Mutating an antibody Fv against a bacterial DUF1844 domain-containing protein

The target, a bacterial DUF1844 domain-containing protein: MIEFKEYIAFLSTNGLLGLGKVENPKTGKKSKNLKLVKFTIDILELLEKKTEGNLTEEEEEILANTLNNLRENYKKEKEAE

The starting Fv, numbered sequentially along each chain (H: heavy, L: light; target residues unprefixed): VH: QVQLVQSGAEVKKPGSSVKVSCKASGGTYGLGTVSWVRQAPGQGLEWMGWINADVGGTNYAQKFQGRVIITADESSNTAYMELNSLKSEDTAVYYCAKESRDDYYIGGVPFTDGFDIWGQGTMVTVSS VL: DIVLTQTPLSLPVSLGDQASISCRSSQSLQGFIILTYYHWYLQKPGQSPKLLIYKVSNRYSGVPDRFSGSGSGTDFTLKISRVEAEDLGVYFCSQTDVSGKTTFGAGTKLELK

Predicted starting complex, target first:
């Protein structure tokens, strides 16, 4: 069974792929997809709302840090368009 | 059950190139993604890169960037690793390796299960 | 690039001993958590490496239950509850990230005293 931490890591990784910070596992190239990054942020925000009061302290920290990091990088990328 | 069979041992001079083949057989899908890993005598394992045969994408370890070329021929289910400008420190056994379930994941969750299929290894000796 | 540090590099044992091998990752991608998978391989003399444990704690098909893996974060451990002669060889930990870049530890030689 997948753990919450692993799922957040999966979402964080998809966000990083969309930010062009990690090579694509099929093409080997970095590319940007800001729609994917925004969608990933939306998913994380939904998870934050739906899991309220049900996360361990560690799980809350991982979710919050991931969300903040993606938001900051998404904003930077949108400003550079 | 996928099996990987590699070409035979080679002896090379410094400055030359070597091209090692890795033929996959017995699987239910095409070649998929194949990695190359080398091991110098008495030393550890060193990942060199991968090729995704379906798309043709490659990813190389930084140490080998510019010297290694990994290719695939889907019609023969064969991957190739070419290493150029050989030096004596390139003397090693070269392995191809893959994950047996590298094409089943939808949603982009790759490289999860480790290399469970390995070729027999190809010794490449670069005489100084 | 990520570095995996294995300890010890040489582990002399008697048959029947318990053995423990550690692997520590230097993992960091600018504060992001990223999918990374850790595995253990055994290489016997003259043979290709063989997958032993995948995703930290899952025994590969045919691997005896005297092998167990554990760990979290950046610290991972392989344990052998009772070493048998067929367990001798070199053990490698590995890490693969989402881009498929793979790193191996330097190896731990499990050998008789």
């Amino acid at each position: 069974m997948i753990e919450f931490k692993e799922y957040i890591a999966f979402l964080s990784t998809n966000g990083l792929l969309g930010l062009g910070k990690v090579e694509n596992p099929k093409t080997g190239k970095k590319s940007k997809n800001l729609k994917l990054v925004k969608f990933t942020i939306d998913i994380l925000e939904l998870l934050e709302k739906k899991t309220e009061g049900n996360l361990t302290e560690e799980e809350e920290e991982i979710l919050a840090n991931t969300l903040n990091n993606l938001r900051e990088n998404y904003k930077k990328e949108k400003e550079a368009e | 059950q996928v099996q990987l069979v590699q070409s035979g041992a080679e002896v090379k001079k410094p400055g030359s190139s070597v091209k090692v083949s890795c033929k996959a057989s017995g699987g239910t899908y095409g070649l998929g993604t194949v990695s190359w890993v080398r091991q110098a005598p008495g030393q550890g394992l060193e990942w060199m890169g991968w090729i995704n045969a379906d798309v043709g994408g490659t990813n190389y370890a930084q140490k080998f960037q510019g010297r290694v070329i990994i290719t695939a021929d889907e019609s023969s289910n064969t991957a190739y690793m070419e290493l150029n400008s050989l030096k004596s420190e390139d003397t090693a056994v070269y392995y191809c390796a893959k994950e047996s379930r590298d094409d089943y994941y939808i949603g982009g969750v790759p490289f999860t299960d480790g290399f469970d299929i390995w070729g027999q290894g190809t010794m490449v000796t670069v005489s100084s | 690039d990520i570095v995996l540090t294995q300890t010890p590099l040489s582990l002399p044992v008697s048959l029947g001993d318990q053995a423990s091998i550690s692997c520590r990752s230097s993992q960091s991608l600018q504060g992001f958590i990223i999918l990374t998978y850790y595995h253990w391989y055994l290489q016997k003399p003259g043979q290709s490496p063989k997958l032993l444990i995948y995703k930290v704690s899952n025994r590969y098909s045919g691997v005896p239950d005297r092998f167990s893996g554990s760990g979290s974060g950046t610290d991972f451990t392989l344990k052998i509850s009772r070493v048998e002669a067929e367990d001798l060889g070199v053990y490698f930990c590995s890490q693969t990230d989402v881009s498929g870049k793979t790193t191996f530890g330097a190896g731990t030689k499990l050998e008789l005293k």

Both the structures and the effects of the mutations were computed by a predictive model rather than measured.

The first design combined H:G57D in CDR-H2, L:F32Y and L:L35I in CDR-L1, and L:K101L in CDR-L3, and scored far below the starting Fv, which remained the incumbent. L:Phe32 had lain against Leu16, Asn69 and Leu70, and L:Leu35 against Ala9 and Phe10, while the other two sites were peripheral. A new hydroxyl or altered branching might have disturbed this helical patch, but the variant could not be placed reliably.

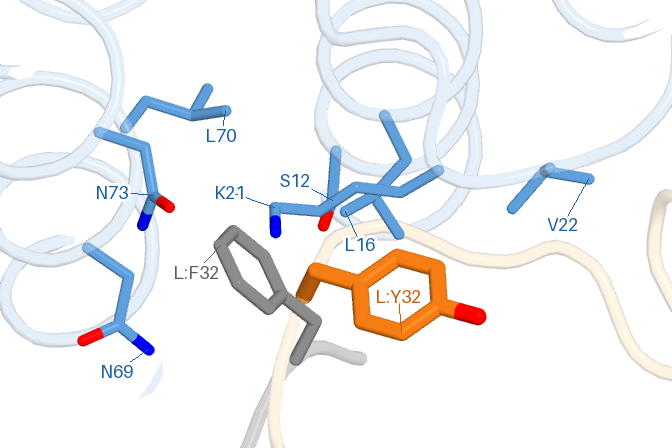
L:F32Y laid onto the earlier pose near Leu16, Asn69 and Leu70, with the old side chain gray, the new one orange and target residues blue. These views use one predicted model apiece and draw its polar contacts as dashes; the text goes by what most predictions agree on, which may be fewer bonds.

With H:G57Y, H:N59H, H:F111M and L:I33F, predicted binding was far weaker. H:Phe111 in CDR-H3 had rested on Pro25, a typical pairing of aromatic ring and proline, and L:Ile33 had met Ala9 while making a backbone hydrogen bond to Ser12. No dependable pose emerged to show which mutation mattered.

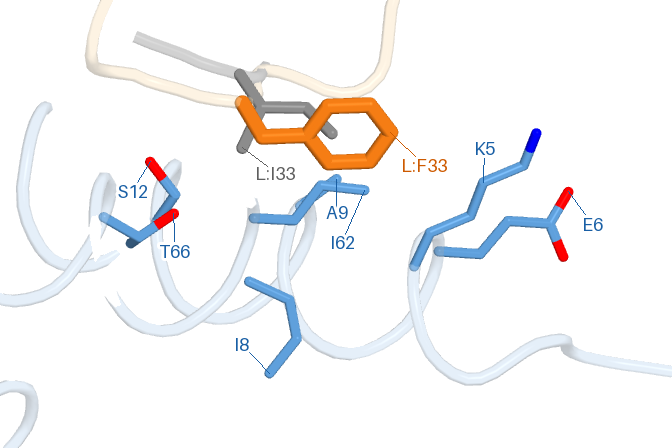
L:I33F beside Ala9, Ser12 and Ile62.

H:G108F, H:P110K and H:T112Y in CDR-H3, together with L:L35F, gave a large predicted gain and became the incumbent. H:Phe108 reached Leu36, where glycine had made no lasting contact. H:Lys110 still lay on Pro25, which H:Tyr112 grazed and H:Phe111 released. L:Phe35 traded Phe10 for Glu6, keeping Ala9 and its backbone hydrogen bond to Thr13. Meanwhile H:Ile106 picked up Phe10 and H:Val109 added Thr13. Broader hydrophobic coverage of the helices plausibly explained the gain, though no mutation was isolated.

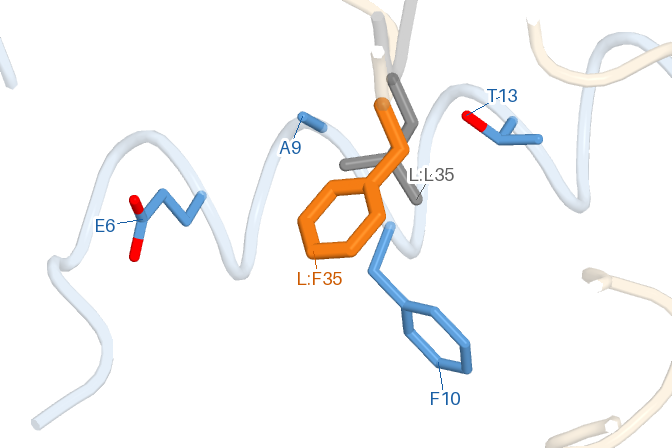
L:L35F among Glu6, Ala9, Phe10 and Thr13.

The pair H:T58H and H:V109N was predicted to be damaging. Either residue at H:58 only brushed Thr27 and Gly28. H:Asn109 kept valine's contacts with Phe10 and Thr13 and added a hydrogen bond to Asn14, which perhaps did not repay the cost of stripping water from an amide beside Phe10.

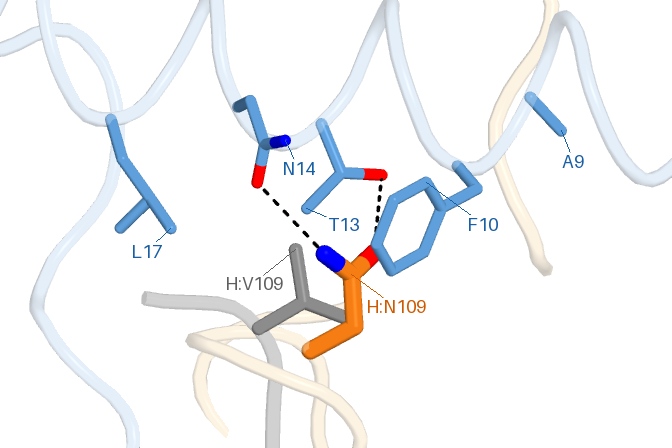
H:V109N with Phe10, Thr13 and Asn14.

H:T58N, H:N59Y, H:F108L and L:F32Y scored about level with the incumbent and were not kept. H:Asn58 stayed peripheral, while H:Tyr59 leaned more fully on Glu23. H:Leu108 retained Leu36 and added Leu17 and a backbone hydrogen bond to Asn14. L:Tyr32 gave up Leu70 but hydrogen-bonded to Asn73. Further hydrogen bonds reached the backbone of Glu23 and Lys26, yet the extra contacts brought no net predicted benefit.

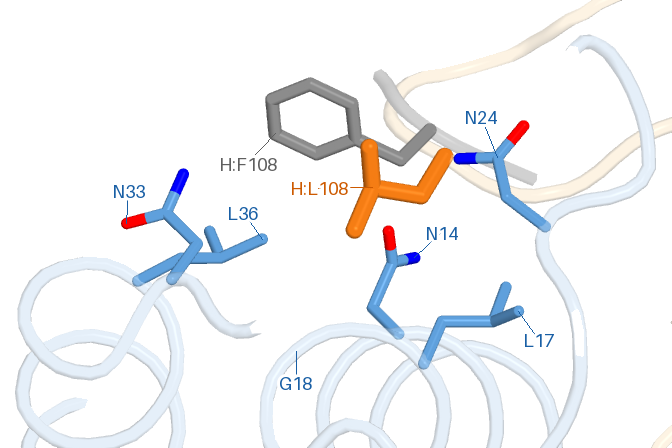
H:F108L near Asn14, Leu17 and Leu36.

Changing the light chain by L:F32L, L:I33L, L:I34L and L:S99F produced a large predicted loss. In the incumbent, L:Phe32 and L:Ile33 fitted against the helices, L:Ile34 skimmed them, and L:Ser99 in CDR-L3 met Glu23. The variant had no trustworthy pose. Since the leucines preserved hydrophobicity, either side-chain shape in CDR-L1 or the new bulk beside Glu23 may have mattered.

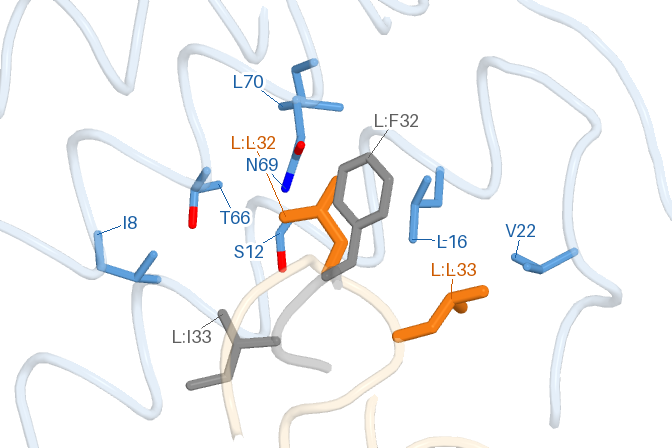
L:F32L and L:I33L with Ser12, Leu16, Asn69 and Leu70.

H:N52R with H:I106V was expected to reduce affinity sharply. H:Asn52 in CDR-H2 had packed against Lys26; arginine did too, but brought a positive charge close to the lysine's own. H:Val106 still reached Phe10 with a smaller side chain. Repulsion seemed the likelier cause, although the two were not tested apart.

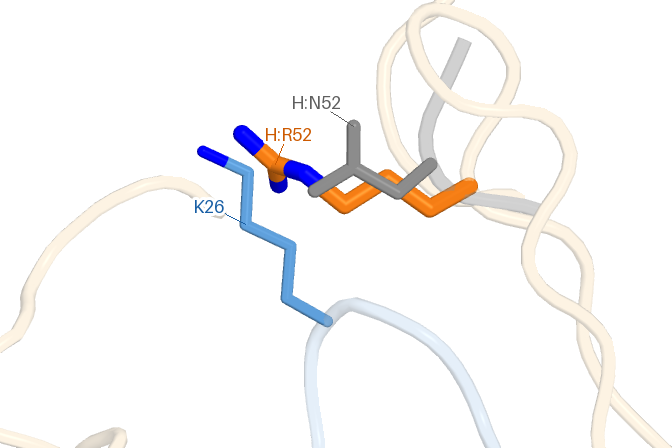
H:N52R next to Lys26.

A design carrying H:F111I and L:K101E scored far below the incumbent. By this stage H:Phe111 sat against Phe10, and L:Lys101 lay at the edge of Glu23. Losing an aromatic partner for Phe10 or putting an acid near Glu23 could each be costly, but the complex was too uncertain to tell.

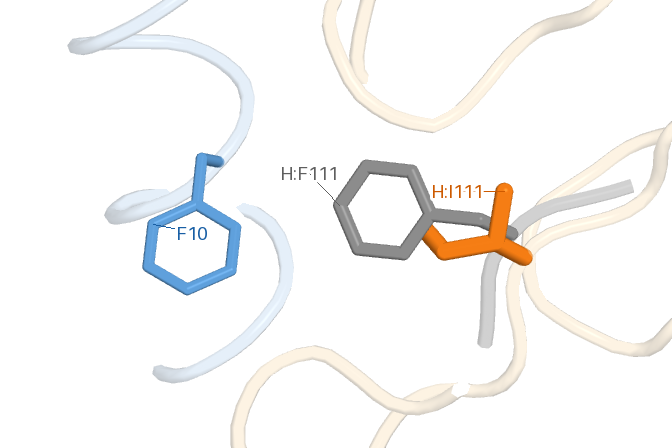
H:F111I laid onto the earlier pose beside Phe10.

Predicted binding was much weaker after H:Y105I, H:F108L, H:V109Q and L:F32T. CDR-H3 changed partners: H:Ile105 met Phe10, leaving the tyrosine's former contact with Lys26 to H:Tyr104; H:Leu108 lost Leu36; and H:Lys110 left Pro25. H:Gln109 held Phe10 and Thr13, but the small L:Thr32 kept only Leu16. Leucine at H:108 had reached Leu36 in an earlier design, so its behaviour probably depended on the accompanying mutations.

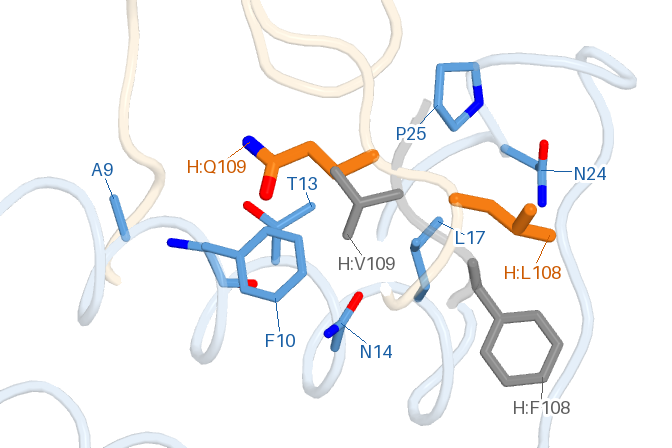
H:V109Q and H:F108L with Phe10, Thr13, Asn24 and Pro25.

Two prolines in CDR-H3, H:I106P and H:V109P, led to a predicted loss. H:Pro109 preserved the contacts with Phe10 and Thr13, but H:Pro106 came away from Phe10. H:Phe108 also lost Leu36, and H:Tyr104 replaced H:Tyr105 on Lys26. Proline restricts the backbone, and these two may have bent the loop away from its earlier fit.

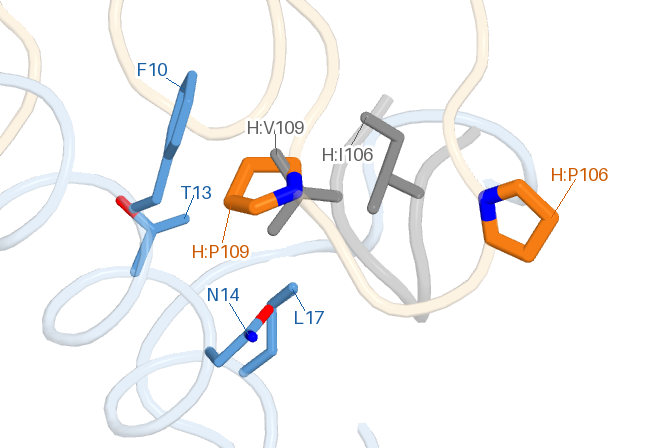
H:V109P and H:I106P near Phe10, Thr13 and Asn14.

L:L29D and the reversion L:F35L, both in CDR-L1, were expected to enhance affinity, and this design became the incumbent. L:Leu35 left Glu6 and recovered Phe10, keeping Ala9 and the backbone bond to Thr13, while L:Ile34 settled onto Leu16. Neither residue at L:29 made steady contact. Leucine may have suited the nonpolar spot by Phe10 better, though an indirect contribution from the aspartate could not be excluded.

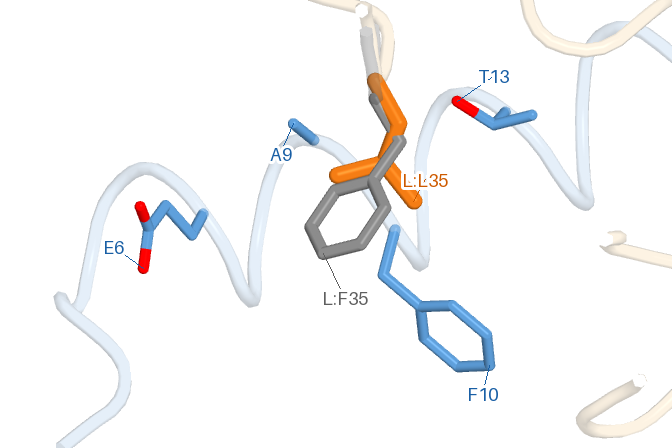
L:F35L among Glu6, Ala9, Phe10 and Thr13.

Pairing L:L35F with L:S99I was predicted to be very damaging. It altered the residues facing Ala9 and Phe10 and facing Glu23, and left no credible pose. L:Phe35 had been accommodated before, so suspicion fell on the branched, nonpolar isoleucine beside Glu23, or on the combination.

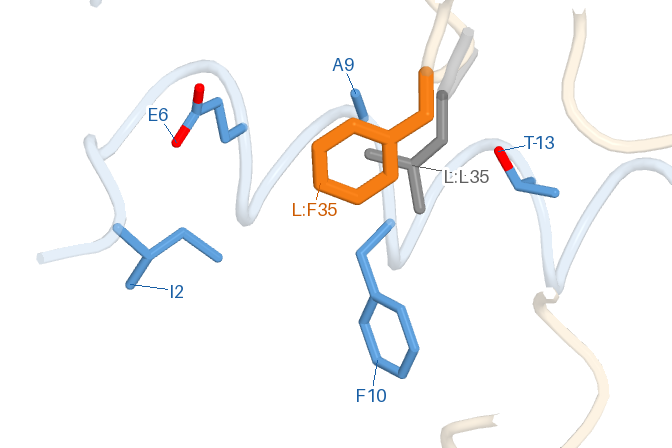
L:L35F beside Glu6, Ala9, Phe10 and Thr13.

The set H:F111V, L:F32N, L:I33F and L:L35Q scored below the incumbent. Both H:Val111 and L:Gln35 lost Phe10, and L:Asn32 exchanged the ring's packing on Leu16, Asn69 and Leu70 for a hydrogen bond to Asn69. L:Phe33 extended beyond Ala9 and Ile62 to Lys5 and Ile8, and the backbone bonds to Ser12 and Thr13 survived. That apparently did not offset the hydrophobic contacts given up.

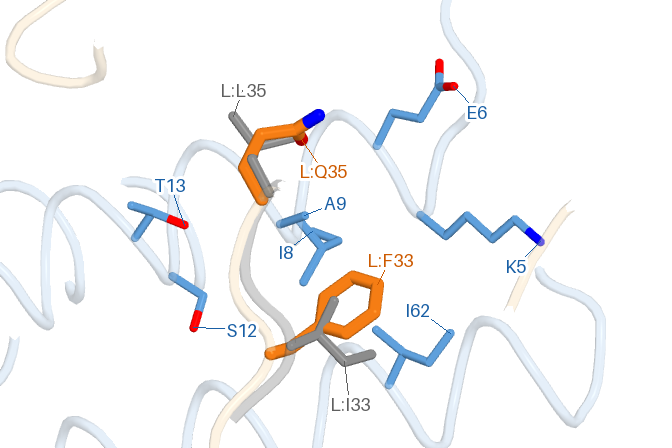
L:I33F and L:L35Q with Lys5, Ile8, Ala9, Thr13 and Ile62.

H:K110P, H:Y112D, L:G31P and L:S99N brought a steep predicted loss. The two heavy-chain residues had lain on or near Pro25, L:Ser99 had met Glu23, and L:Gly31 had made a backbone hydrogen bond to Asn69. Proline cannot adopt many of glycine's conformations and might have distorted CDR-L1, but without a reliable pose this remained conjecture.

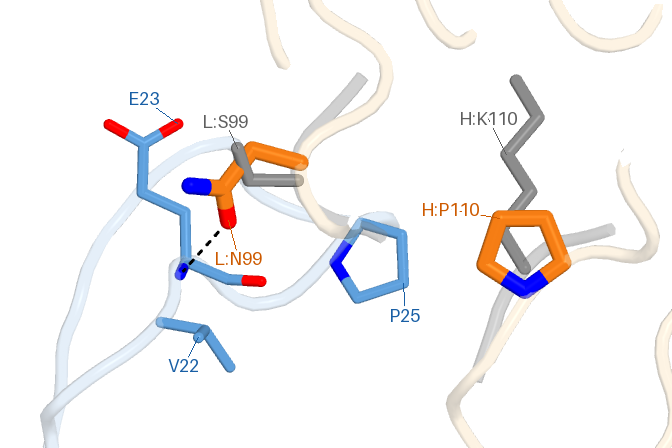
L:S99N and H:K110P by Val22, Glu23 and Pro25.

For H:N59P, H:F108I, L:G31E and L:I34L, predicted binding was far weaker. H:Asn59 had only grazed Glu23, whereas the other three had engaged Leu36, Asn69 and Leu16, respectively. A shorter reach at H:108 or lost flexibility at L:31 were possible causes, but the model could not position this variant with any certainty.

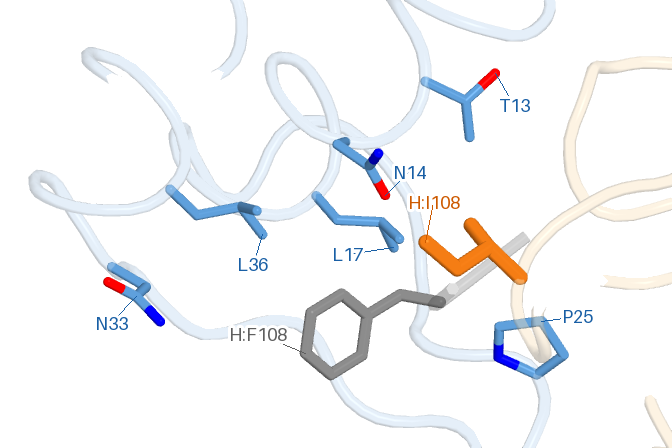
H:F108I near Asn14, Leu17 and Leu36.

Together, H:F108Y, H:Y112R, L:F32W and L:S99Q were expected to reduce affinity greatly. The rings facing Leu36 and Leu16 became larger and more polar, a charge appeared near Pro25, and the residue beside Glu23 grew longer. Crowding was conceivable, although no convincing complex was available to check it.

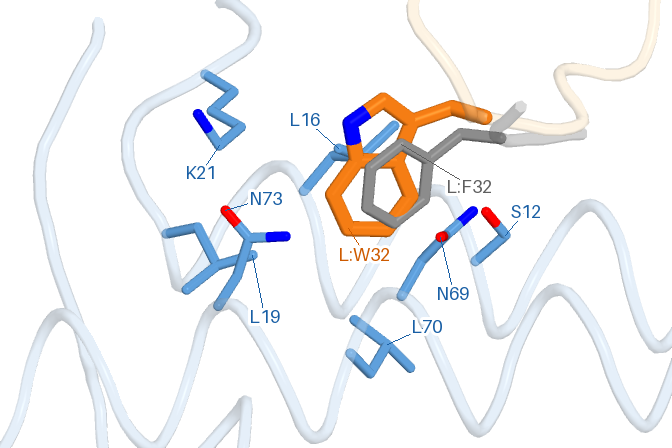
L:F32W with Leu16, Asn69, Leu70 and Asn73.

H:V55T and H:K110R, combined with L:V56A and L:N58D in CDR-L2, scored far below the incumbent. The pose shifted: H:Thr55 lost Lys26, H:Arg110 lost Pro25, and H:Trp50 came off Pro25, Lys26 and Gly28. Position L:56 stayed out of contact, while L:Asp58 newly formed a salt bridge with Lys5 but approached the like charge of Glu3. H:Arg101 also paired with Glu6. These ion pairs seemingly could not replace the hold on the target's loop.

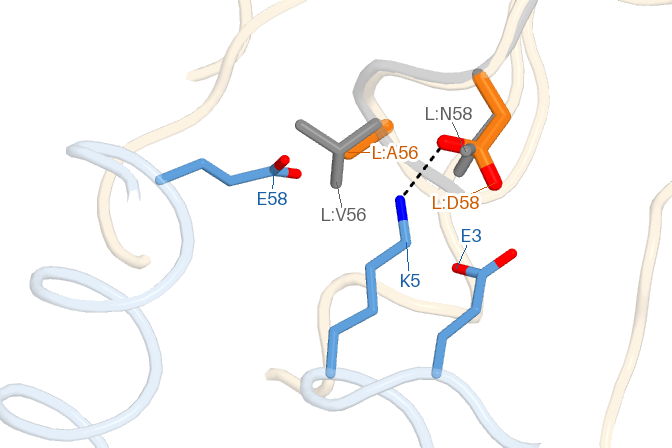
L:N58D and L:V56A near Glu3, Lys5 and Glu58, with the old binder laid onto the new pose.

The best design carried H:G108F, H:P110K, H:T112Y and L:L29D, with L:Leu35 restored. It scored far above the starting Fv, and its interface was predicted with confidence.

Its sequence: VH: QVQLVQSGAEVKKPGSSVKVSCKASGGTYGLGTVSWVRQAPGQGLEWMGWINADVGGTNYAQKFQGRVIITADESSNTAYMELNSLKSEDTAVYYCAKESRDDYYIGFVKFYDGFDIWGQGTMVTVSS VL: DIVLTQTPLSLPVSLGDQASISCRSSQSDQGFIILTYYHWYLQKPGQSPKLLIYKVSNRYSGVPDRFSGSGSGTDFTLKISRVEAEDLGVYFCSQTDVSGKTTFGAGTKLELK

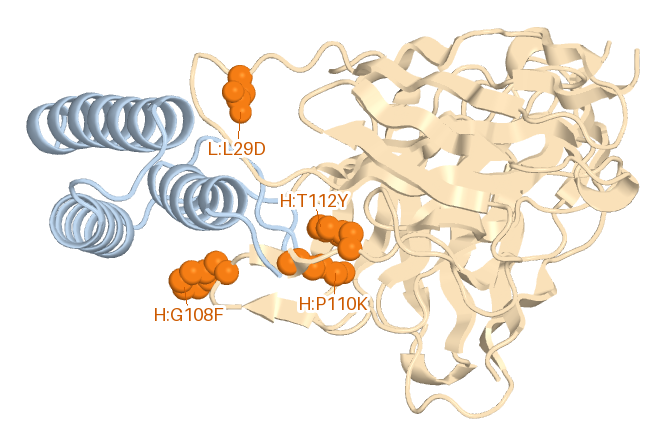
The whole final complex, with the target pale blue, the binder pale orange and side chains that differ from the start as orange spheres.

Overall, the predictions favored nonpolar coverage of the target's helices together with a hold on the loop around Pro25. In CDR-H3, that meant hydrophobic H:Ile106, H:Val109 and H:Phe111 around Phe10, and a sizeable hydrophobe at H:108 reaching Leu36, either phenylalanine or, in one combination, leucine. In CDR-L1, it meant glycine at L:31, an aromatic ring at L:32 (phenylalanine, with tyrosine tolerated in one design), and aliphatic residues at L:33 to L:35, with backbone hydrogen bonds to Asn69, Ser12 and Thr13. The target's loop was held by H:Trp50, H:Val55, H:Tyr105 and H:Lys110, with the small L:Ser99 beside Glu23.

The predictions disfavored designs that put positive charge at H:52 beside Lys26, polar side chains or prolines in the cluster around Phe10, or replacements at L:Gly31 or L:Ser99. All of these came with other mutations, so each warning is an inference. Added hydrogen bonds and salt bridges did not rescue predicted binding in designs that gave up nonpolar packing.